The target was acylphosphatase from Hyphomicrobiales, possibly a single domain of it, with this sequence: MTLSRQSELRERLTILGDVNSASFVPWIRRHADKLGLSQDFFHVDAKRIELEVVGPVELIDMLEVGCLLGPIDVWVDEIQRRIVDAADTRCDTASDMMPFI

The starting binder was a nanobody, numbered here straight along its chain rather than by an antibody scheme: QVQLQESGGGLVQPGGSLRLSCAASGFTLRSRAMSWVRQAPGEGREWVSSIIGSNGIAYYADSVKGRFTIARDNVKNTLYLLMDSLKSDDTAVYYCARGAPKQIGRASWGQGTQVTVSS

This is the structural model for those sequences.
């Protein structure tokens, strides 16, 4: 039995602007959860939010668009993206192990 | 310093086409939200179109959908609005702005470029 998965990336997102809102981080979490992205926050202040997300690049793209559209009480100037690790790439899906036994 | 300069407006007959340009300096267009907004004489500002994020996803007001195209050139750092099938109702000053539609009031604006569709 063979599992097929999309390629996943780990990306560091730096969200810059006037982002001092008690509701913005929960808003980001809800949207990342809806997209099935894992998320870890590393920095949050009035001008900058940094998080890492893991998932397919297409879904990370959708999170970027959502954050740029954002709630009305923040102003998102720019989102910088940096790949931290390549997501797992399946070269040989049948052999990797898992218990299809 | 952040600056936006619109150009490319002019007088055109109904059914005609124009391309507006917005040169940006002091920031790069990539990985941002950018918008076109217009204001007809004696009226409020009307959002026209936005281009959003690294992949440049475009959104349009219903009044221009299918006739206008927003584009950006990240090498020239320039935003464009390609306008086809122009109507007299499109007569307005056109502005580019940093930000998504809900954020335009906080963003820098250009000085605008006049588009006049002759009747």
């Amino acid at each position: 039995m063979t599992l097929s998965r999309q390629s996943e990336l780990r990306e560091r997102l730096t969200i810059l602007g006037d982002v001092n809102s008690a509701s913005f981080v929960p808003w980001i979490r809800r949207h990342a959860d809806k997209l099935g992205l894992s998320q870890d926050f590393f920095h949050v202040d009035a001008k900058r939010i940094e998080l890492e997300v893991v998932g397919p690049v297409e879904l990370i793209d959708m999170l970027e668009v959502g954050c740029l559209l954002g709630p009305i009480d923040v102003w998102v100037d720019e989102i910088q993206r940096r790949i931290v690790d390549a997501a797992d790439t399946r070269c040989d899906t049948a052999s990797d192990m898992m218990p299809f036994i | 310093q952040v600056q936006l300069q619109e150009s490319g407006g002019g007088l055109v007959q109904p059914g005609g086409s124009l391309r507006l340009s917005c040169a940006a300096s002091g920031f790069t267009l990539r990985s941002r939200a950018m918008s076109w907004v217009r204001q007809a004489p004696g009226e409020g500002r009307e959002w026209v179109s936005s281009i959003i994020g690294s992949n440049g996803i475009a959104y349009y007001a219903d009044s221009v959908k299918g006739r206008f195209t927003i584009a950006r050139d990240n090498v020239k750092n320039t935003l464009y609005l390609l306008m086809d099938s122009l109507k007299s109702d499109d007569t307005a000053v056109y502005y580019c702005a940093r930000g998504a539609p809900k954020q335009i009031g906080r963003a820098s604006w250009g000085q605008g470029t006049q588009v006049t569709v002759s009747s």

Every structure and every effect on binding that follows was computed, not measured.

The first variant took on I52Y/R106M, and its engagement with the target was predicted to be impaired. In CDR2, tyrosine lay against the same hydrophobic target residues as isoleucine had: V65, L68 and L69. In CDR3, arginine had hydrogen-bonded to the backbone of target V74 and rested on W75, whereas methionine only grazed W75. Binder I57 and Y59 gained contact with target V65. The lost arginine contacts may explain the setback, but the two mutations were not separated. The starting design remained the running best.

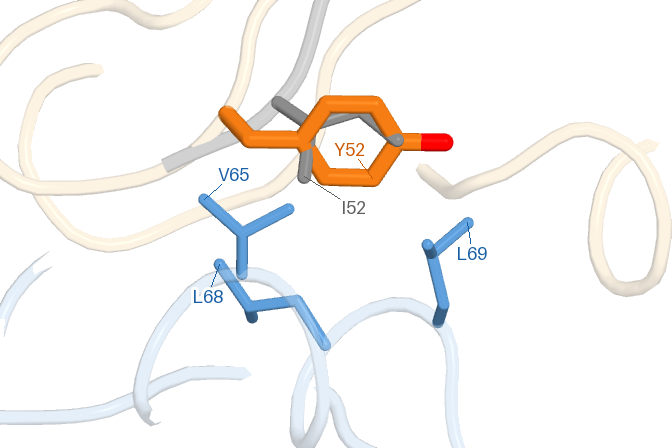
I52Y is shown with the old side chain in gray, the new one in orange, and target V65, L68 and L69 in blue. In every panel, a dashed line is a polar contact in that particular model; the text counts only contacts that most of the models share.

Given S54R/Q103K, the binder was expected to bind the target better. At binder position 54, arginine kept the backbone hydrogen bond to target E64, gave up serine's additional bond there, and lay against target R81 despite their like charges. At 103, glutamine had bonded to the backbone of target V74; lysine reached the backbones of L69, G70 and P71 as well, while staying against W75. An ammonium group suits such a cluster of carbonyl oxygens, though either mutation could have contributed. Both were carried forward.

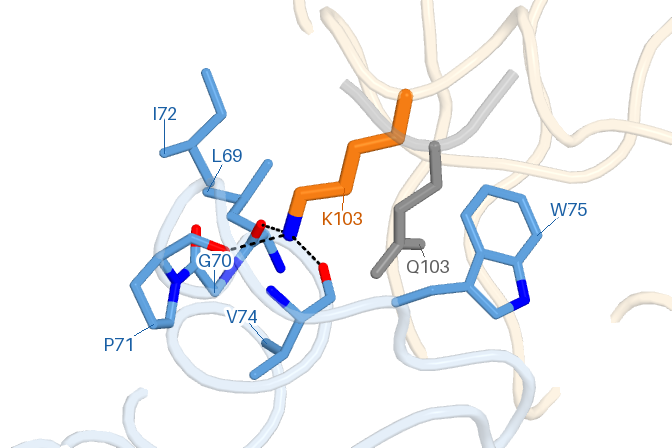
Q103K is shown among target L69, G70, P71, V74 and W75, with the old binder laid onto the new pose.

G53K left the predicted hold on the target far looser than that of the running best. This CDR2 glycine had sat just within reach of target E64 and L68. The lysine variant could not be placed reliably, so its contacts are unknown, but a long side chain may simply have had no room beside the target helix.

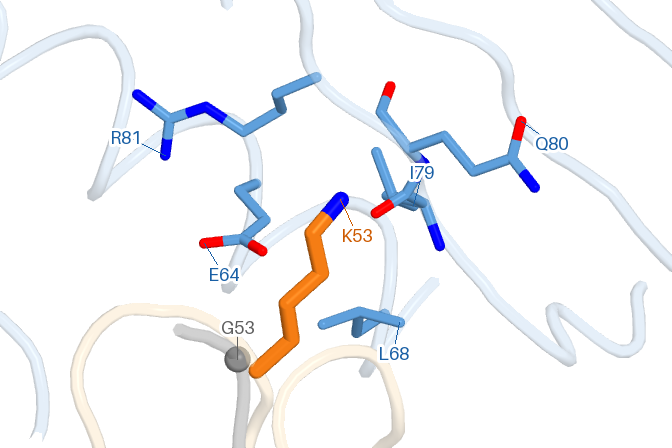
G53K is shown near target E64 and L68, with the variant laid onto the earlier design's pose.

As for G99L/K103F, the pair greatly weakened predicted affinity. Binder G99 had only brushed target W75, while K103 had bonded to the target backbone around P71. No trustworthy arrangement of the complex emerged. Phenylalanine cannot donate those hydrogen bonds, and leucine adds bulk where there had been no side chain, so either could have been responsible.

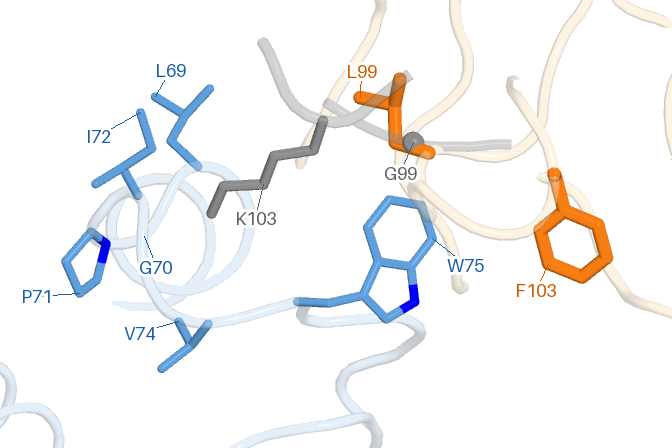
G99L/K103F is shown by target L69, P71, V74 and W75, with the variant laid onto the earlier design's pose.

When the binder took on R106N, its modelled engagement was severely impaired. In the running best, this arginine formed a salt bridge with target D18 and leaned on W75. Asparagine is neutral and much shorter, so it probably could do neither job, although the variant's position on the target was too uncertain to tell.

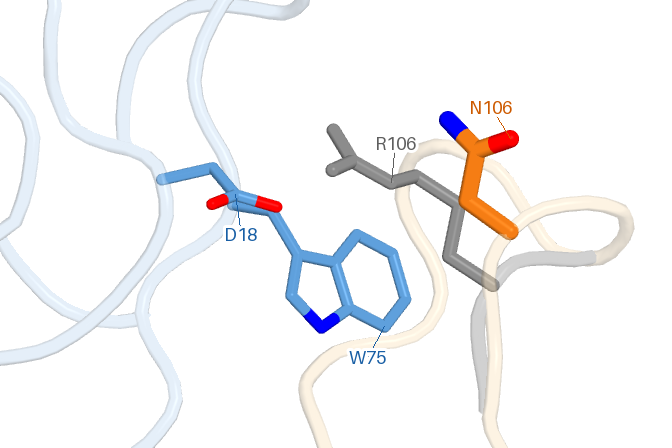
R106N is shown with target D18 and W75.

With N55G/K103Q, the binder was expected to bind worse. Glycine at binder position 55 lost the hydrogen bond to target D61 and found no lasting contact in its place. Glutamine, back at 103, still lay against target W75 but made none of lysine's backbone bonds. That loss is a plausible cause, although this variant did not isolate it.

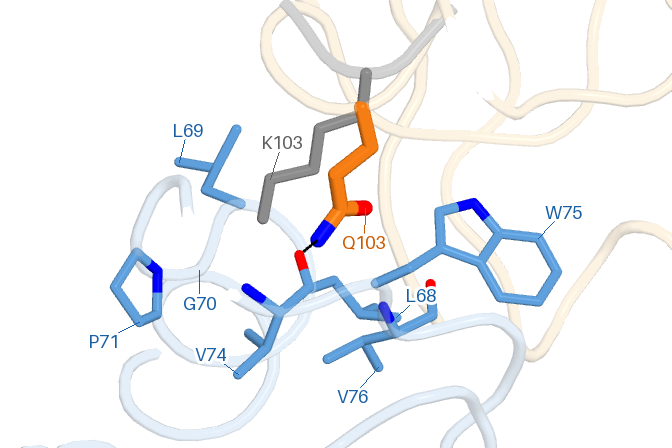
K103Q is shown among target L69, G70, P71, V74 and W75.

K103Y on its own loosened the computed hold. Tyrosine kept the contact with target W75 and a hydrogen bond to the V74 backbone, but lost those to L69, G70 and P71. The neighbouring binder residue, K102, picked up the G70 backbone. Apparently that did not make up for replacing a charged donor of several hydrogen bonds with a hydroxyl on a rigid ring.

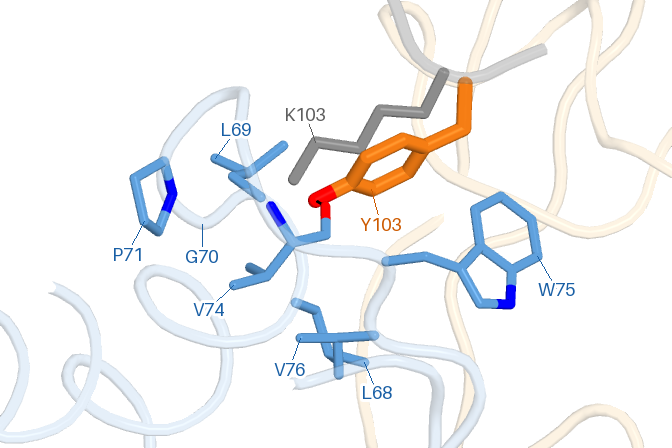
K103Y is shown beside target L69, G70, P71, V74 and W75.

Turning to A100P, this mutation improved predicted affinity. Alanine at this CDR3 position had rested against target L69 alone, and proline reached both L69 and W75. Its ring offers more nonpolar surface and also restricts the backbone, so the gain may have come from a snugger fit, a steadier loop, or both. A100P joined S54R/Q103K in the running best.

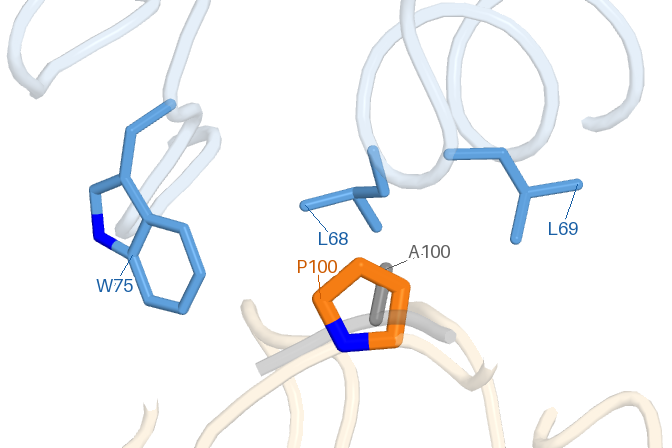
A100P is shown with target L68, L69 and W75.

Once that binder took on K103L, its engagement was predicted to suffer. Lysine had been bonding to the backbones of target L69, P71 and V74 while lying along I72 and W75. Leucine kept only the W75 contact, and binder K102 again reached the backbone of target G70. This suggested that hydrophobic contact was not enough here without lysine's charged tip.

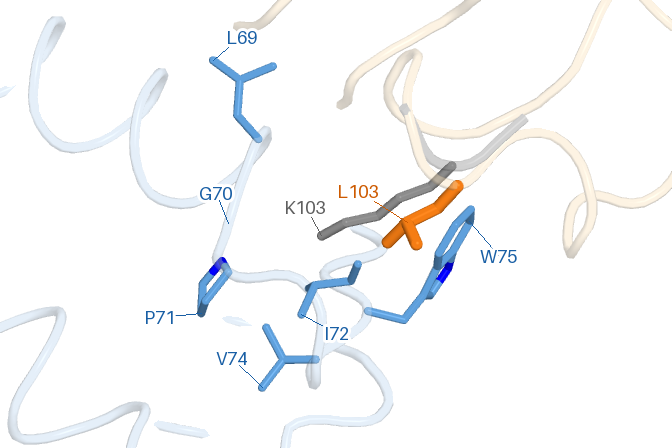
K103L is shown among target L69, P71, I72, V74 and W75.

Given R32N, the binder was expected to bind far worse. This CDR1 arginine had lain against target D77 and E78, forming salt bridges with both and a hydrogen bond to the D77 backbone. Asparagine merely skimmed those residues and L68, and binder S31 lost its hydrogen bond to target E78. The damage probably reflected this wider loss of grip on the target strand, and cannot be assigned to charge alone.

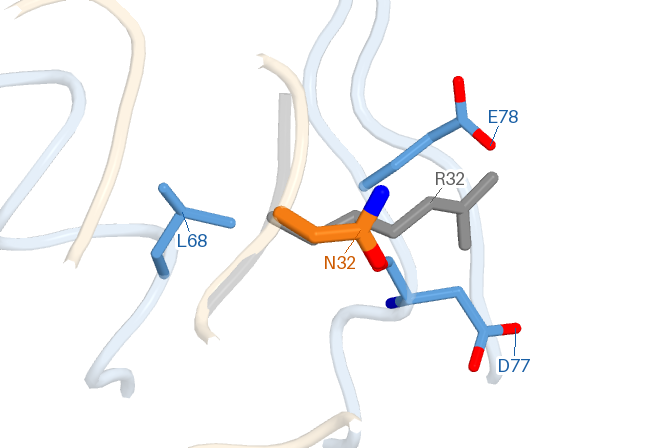
R32N is shown with target L68, D77 and E78.

R106Y left the modelled hold looser than in the running best. Tyrosine made no persistent contact, so the salt bridge to target D18 and the contact with W75 both disappeared. Binder K103 also came away from W75, although binder P101 gained contact with target L69. An aromatic ring seemed a poor substitute for arginine's flexible reach and charge, even next to a tryptophan.

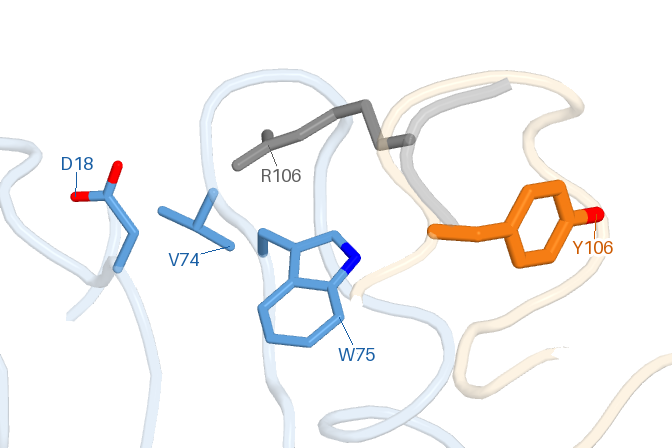
R106Y is shown near target D18, V74 and W75.

In the case of N55A, predicted affinity improved. Alanine gave up the hydrogen bond to target D61 and made only faint contact with D61 and V65. The gains appeared next door, where binder R54 now lay against target E64, formed a salt bridge with it, and bonded to the backbone of I79. The smaller residue may have let its neighbour settle into a better position. N55A was carried forward.

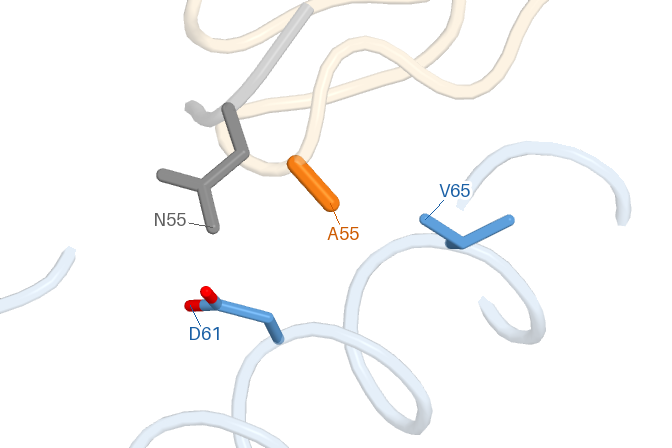
N55A is shown with target D61 and V65.

When the binder took on S31F/R32I, its computed engagement was impaired. Serine had hydrogen-bonded to target E78 and, backbone to backbone, to I79; phenylalanine only grazed E64 and L68. Isoleucine lost arginine's salt bridges and its bond to the target D77 backbone. Binder R98 traded its salt bridge with D77 for a backbone bond, and binder R54 let go of target I79. Together, the hydrophobic replacements appeared ill suited to this polar strand.

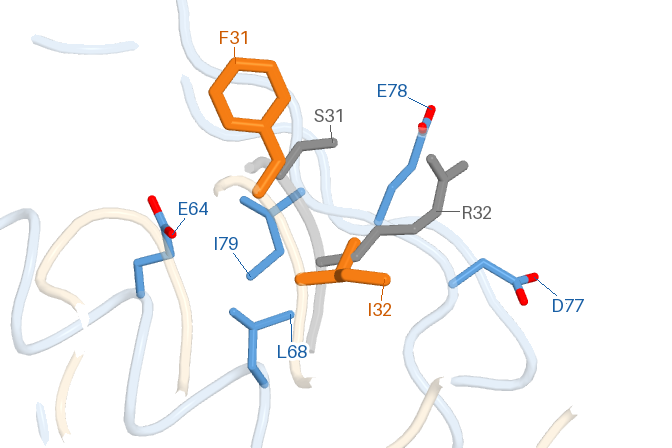
S31F/R32I is shown with target E64, L68, D77, E78 and I79.

With R54D/A107N, the binder was expected to bind much worse. Aspartate kept the backbone hydrogen bond to target E64 but lost arginine's other contacts with E64, I79 and R81. In CDR3, asparagine at 107 made fuller contact with target W75 than alanine had. A negative charge near E64 is a likely culprit, though the share of each mutation is unknown.

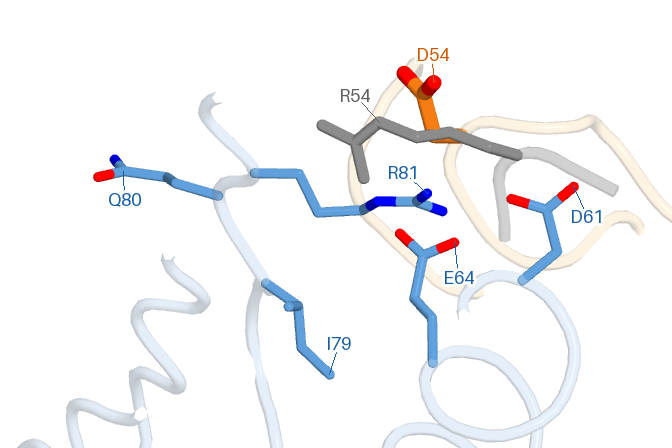
R54D is shown near target E64, I79 and R81.

G53N made the predicted hold far looser. Asparagine did add contacts that glycine lacked, hydrogen-bonding to target E64 and pressing against E64 and V65. But binder R54 lost its backbone bond and close fit to E64, and binder R106 no longer rested against target D18. The new side chain seems to have gained its contacts by displacing more useful ones.

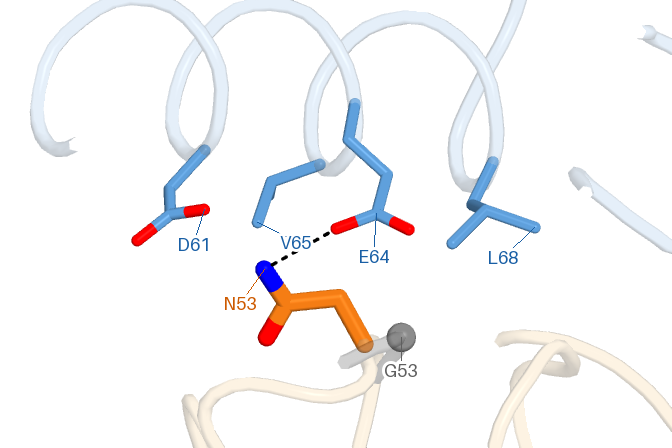
G53N is shown by target E64, V65 and L68, with the old binder laid onto the new pose.

As for G53D, it sharply weakened computed affinity. Aspartate touched target V65 but put its negative charge close to E64. Binder R54 again lost its backbone bond to E64, while binder P100 and R106 lost their close fit to target W75 and D18, respectively. Repulsion may have contributed, but positive, neutral and negative replacements had all fared badly, which pointed to a lack of space.

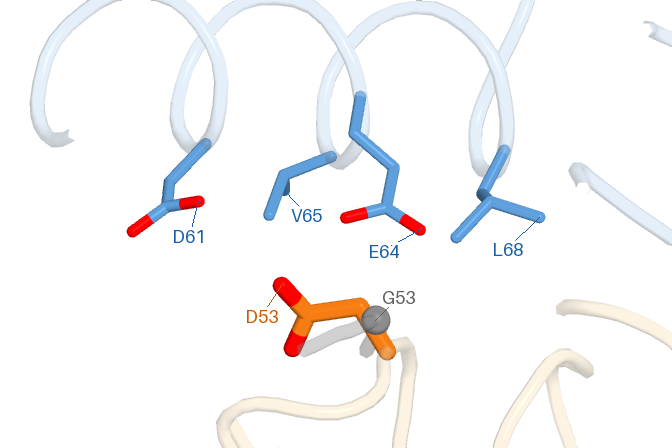
G53D is shown with target D61, E64, V65 and L68.

On taking R54G, the binder was predicted to engage the target less well. The backbone hydrogen bond to target E64 survived, since it needs no side chain, and binder A55 gained contact with target D61. Gone were the salt bridge to E64, the bond to the I79 backbone and the contact with R81. The arginine side chain therefore seemed useful, despite the like charge nearby.

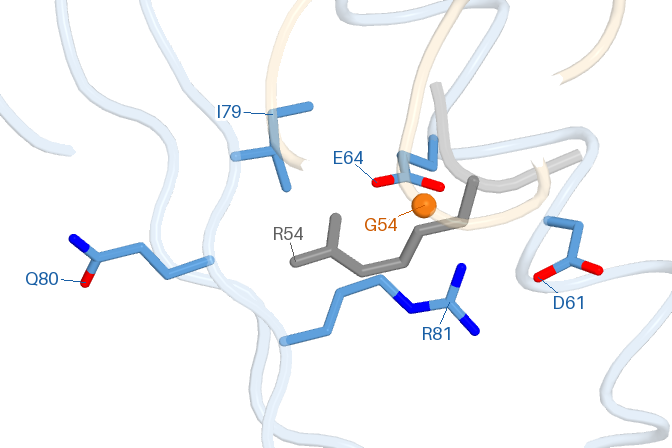
R54G is shown beside target D61, E64, I79 and R81.

Given R32S, the binder was expected to bind about as well as before. Serine lost the salt bridges to target D77 and E78 but kept the hydrogen bond to the D77 backbone. Binder R98 gained contact with D77, while binder S31 no longer lay against E78. Since asparagine and isoleucine had both lost that backbone bond, it may have mattered more than the charge. The running best kept R32.

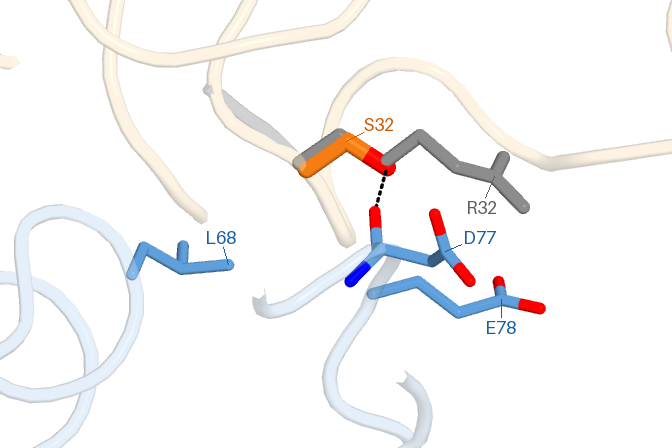
R32S is shown near target L68, D77 and E78.

I57M left the modelled hold essentially as it was. Isoleucine at this CDR2 position had rested on target V65, and methionine touched both V65 and M62. The added contact brought no clear benefit, for reasons the contacts do not reveal, and the mutation was not kept.

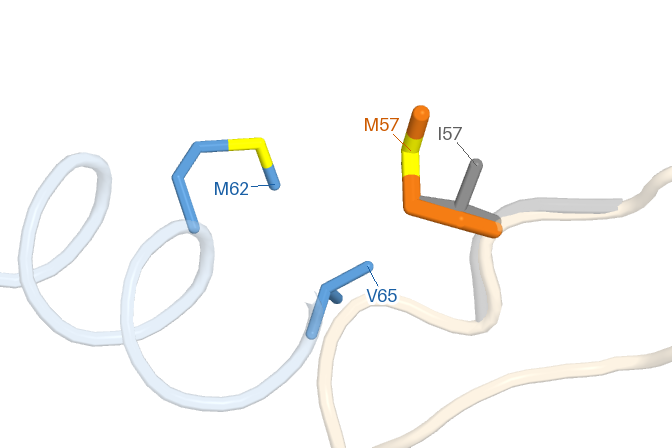
I57M is shown with target M62 and V65.

The best design overall thus carried S54R/N55A/A100P/Q103K. It was predicted to bind far better than the starting nanobody, with a confidently modelled interface, and its sequence was: QVQLQESGGGLVQPGGSLRLSCAASGFTLRSRAMSWVRQAPGEGREWVSSIIGRAGIAYYADSVKGRFTIARDNVKNTLYLLMDSLKSDDTAVYYCARGPPKKIGRASWGQGTQVTVSS

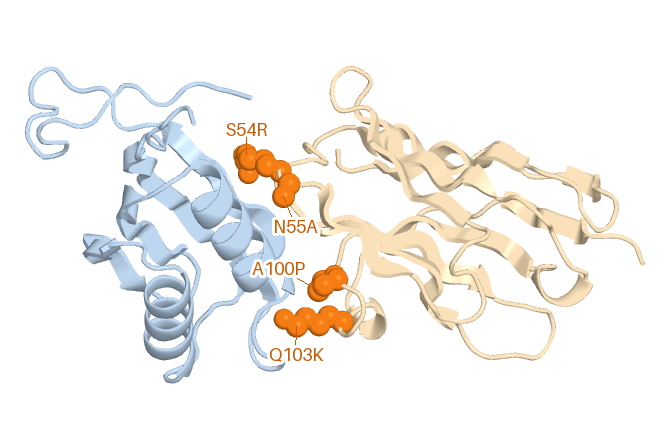
The whole final complex is shown with the target in pale blue, the binder in pale orange, and the side chains of S54R/N55A/A100P/Q103K as orange spheres.

So what did this target want from a binder? In CDR3, the predictions favored long, positively charged side chains: lysine at 103 to bond with the backbone of target L69, P71 and V74, and arginine at 106 to pair with target D18 while resting on W75. They also favored proline at binder position 100, against target L69 and W75.

In CDR2, they favored glycine at 53, arginine at 54 facing target E64, and a small alanine beside it at 55. Binder I52, I57 and Y59 covered the hydrophobic patch of target V65, L68 and L69, with methionine tolerated at 57. Along the target strand from D77 to I79, the preference was for polar contacts, supplied by binder S31, R98 and either arginine or serine at 32.

The predictions argued against adding a side chain at binder position 53, stripping the one at 54, replacing the basic residues at 103 or 106, putting asparagine at 32, or making 31 and 32 hydrophobic together. Above all, they favored new contacts that left the neighbouring backbone hydrogen bonds intact.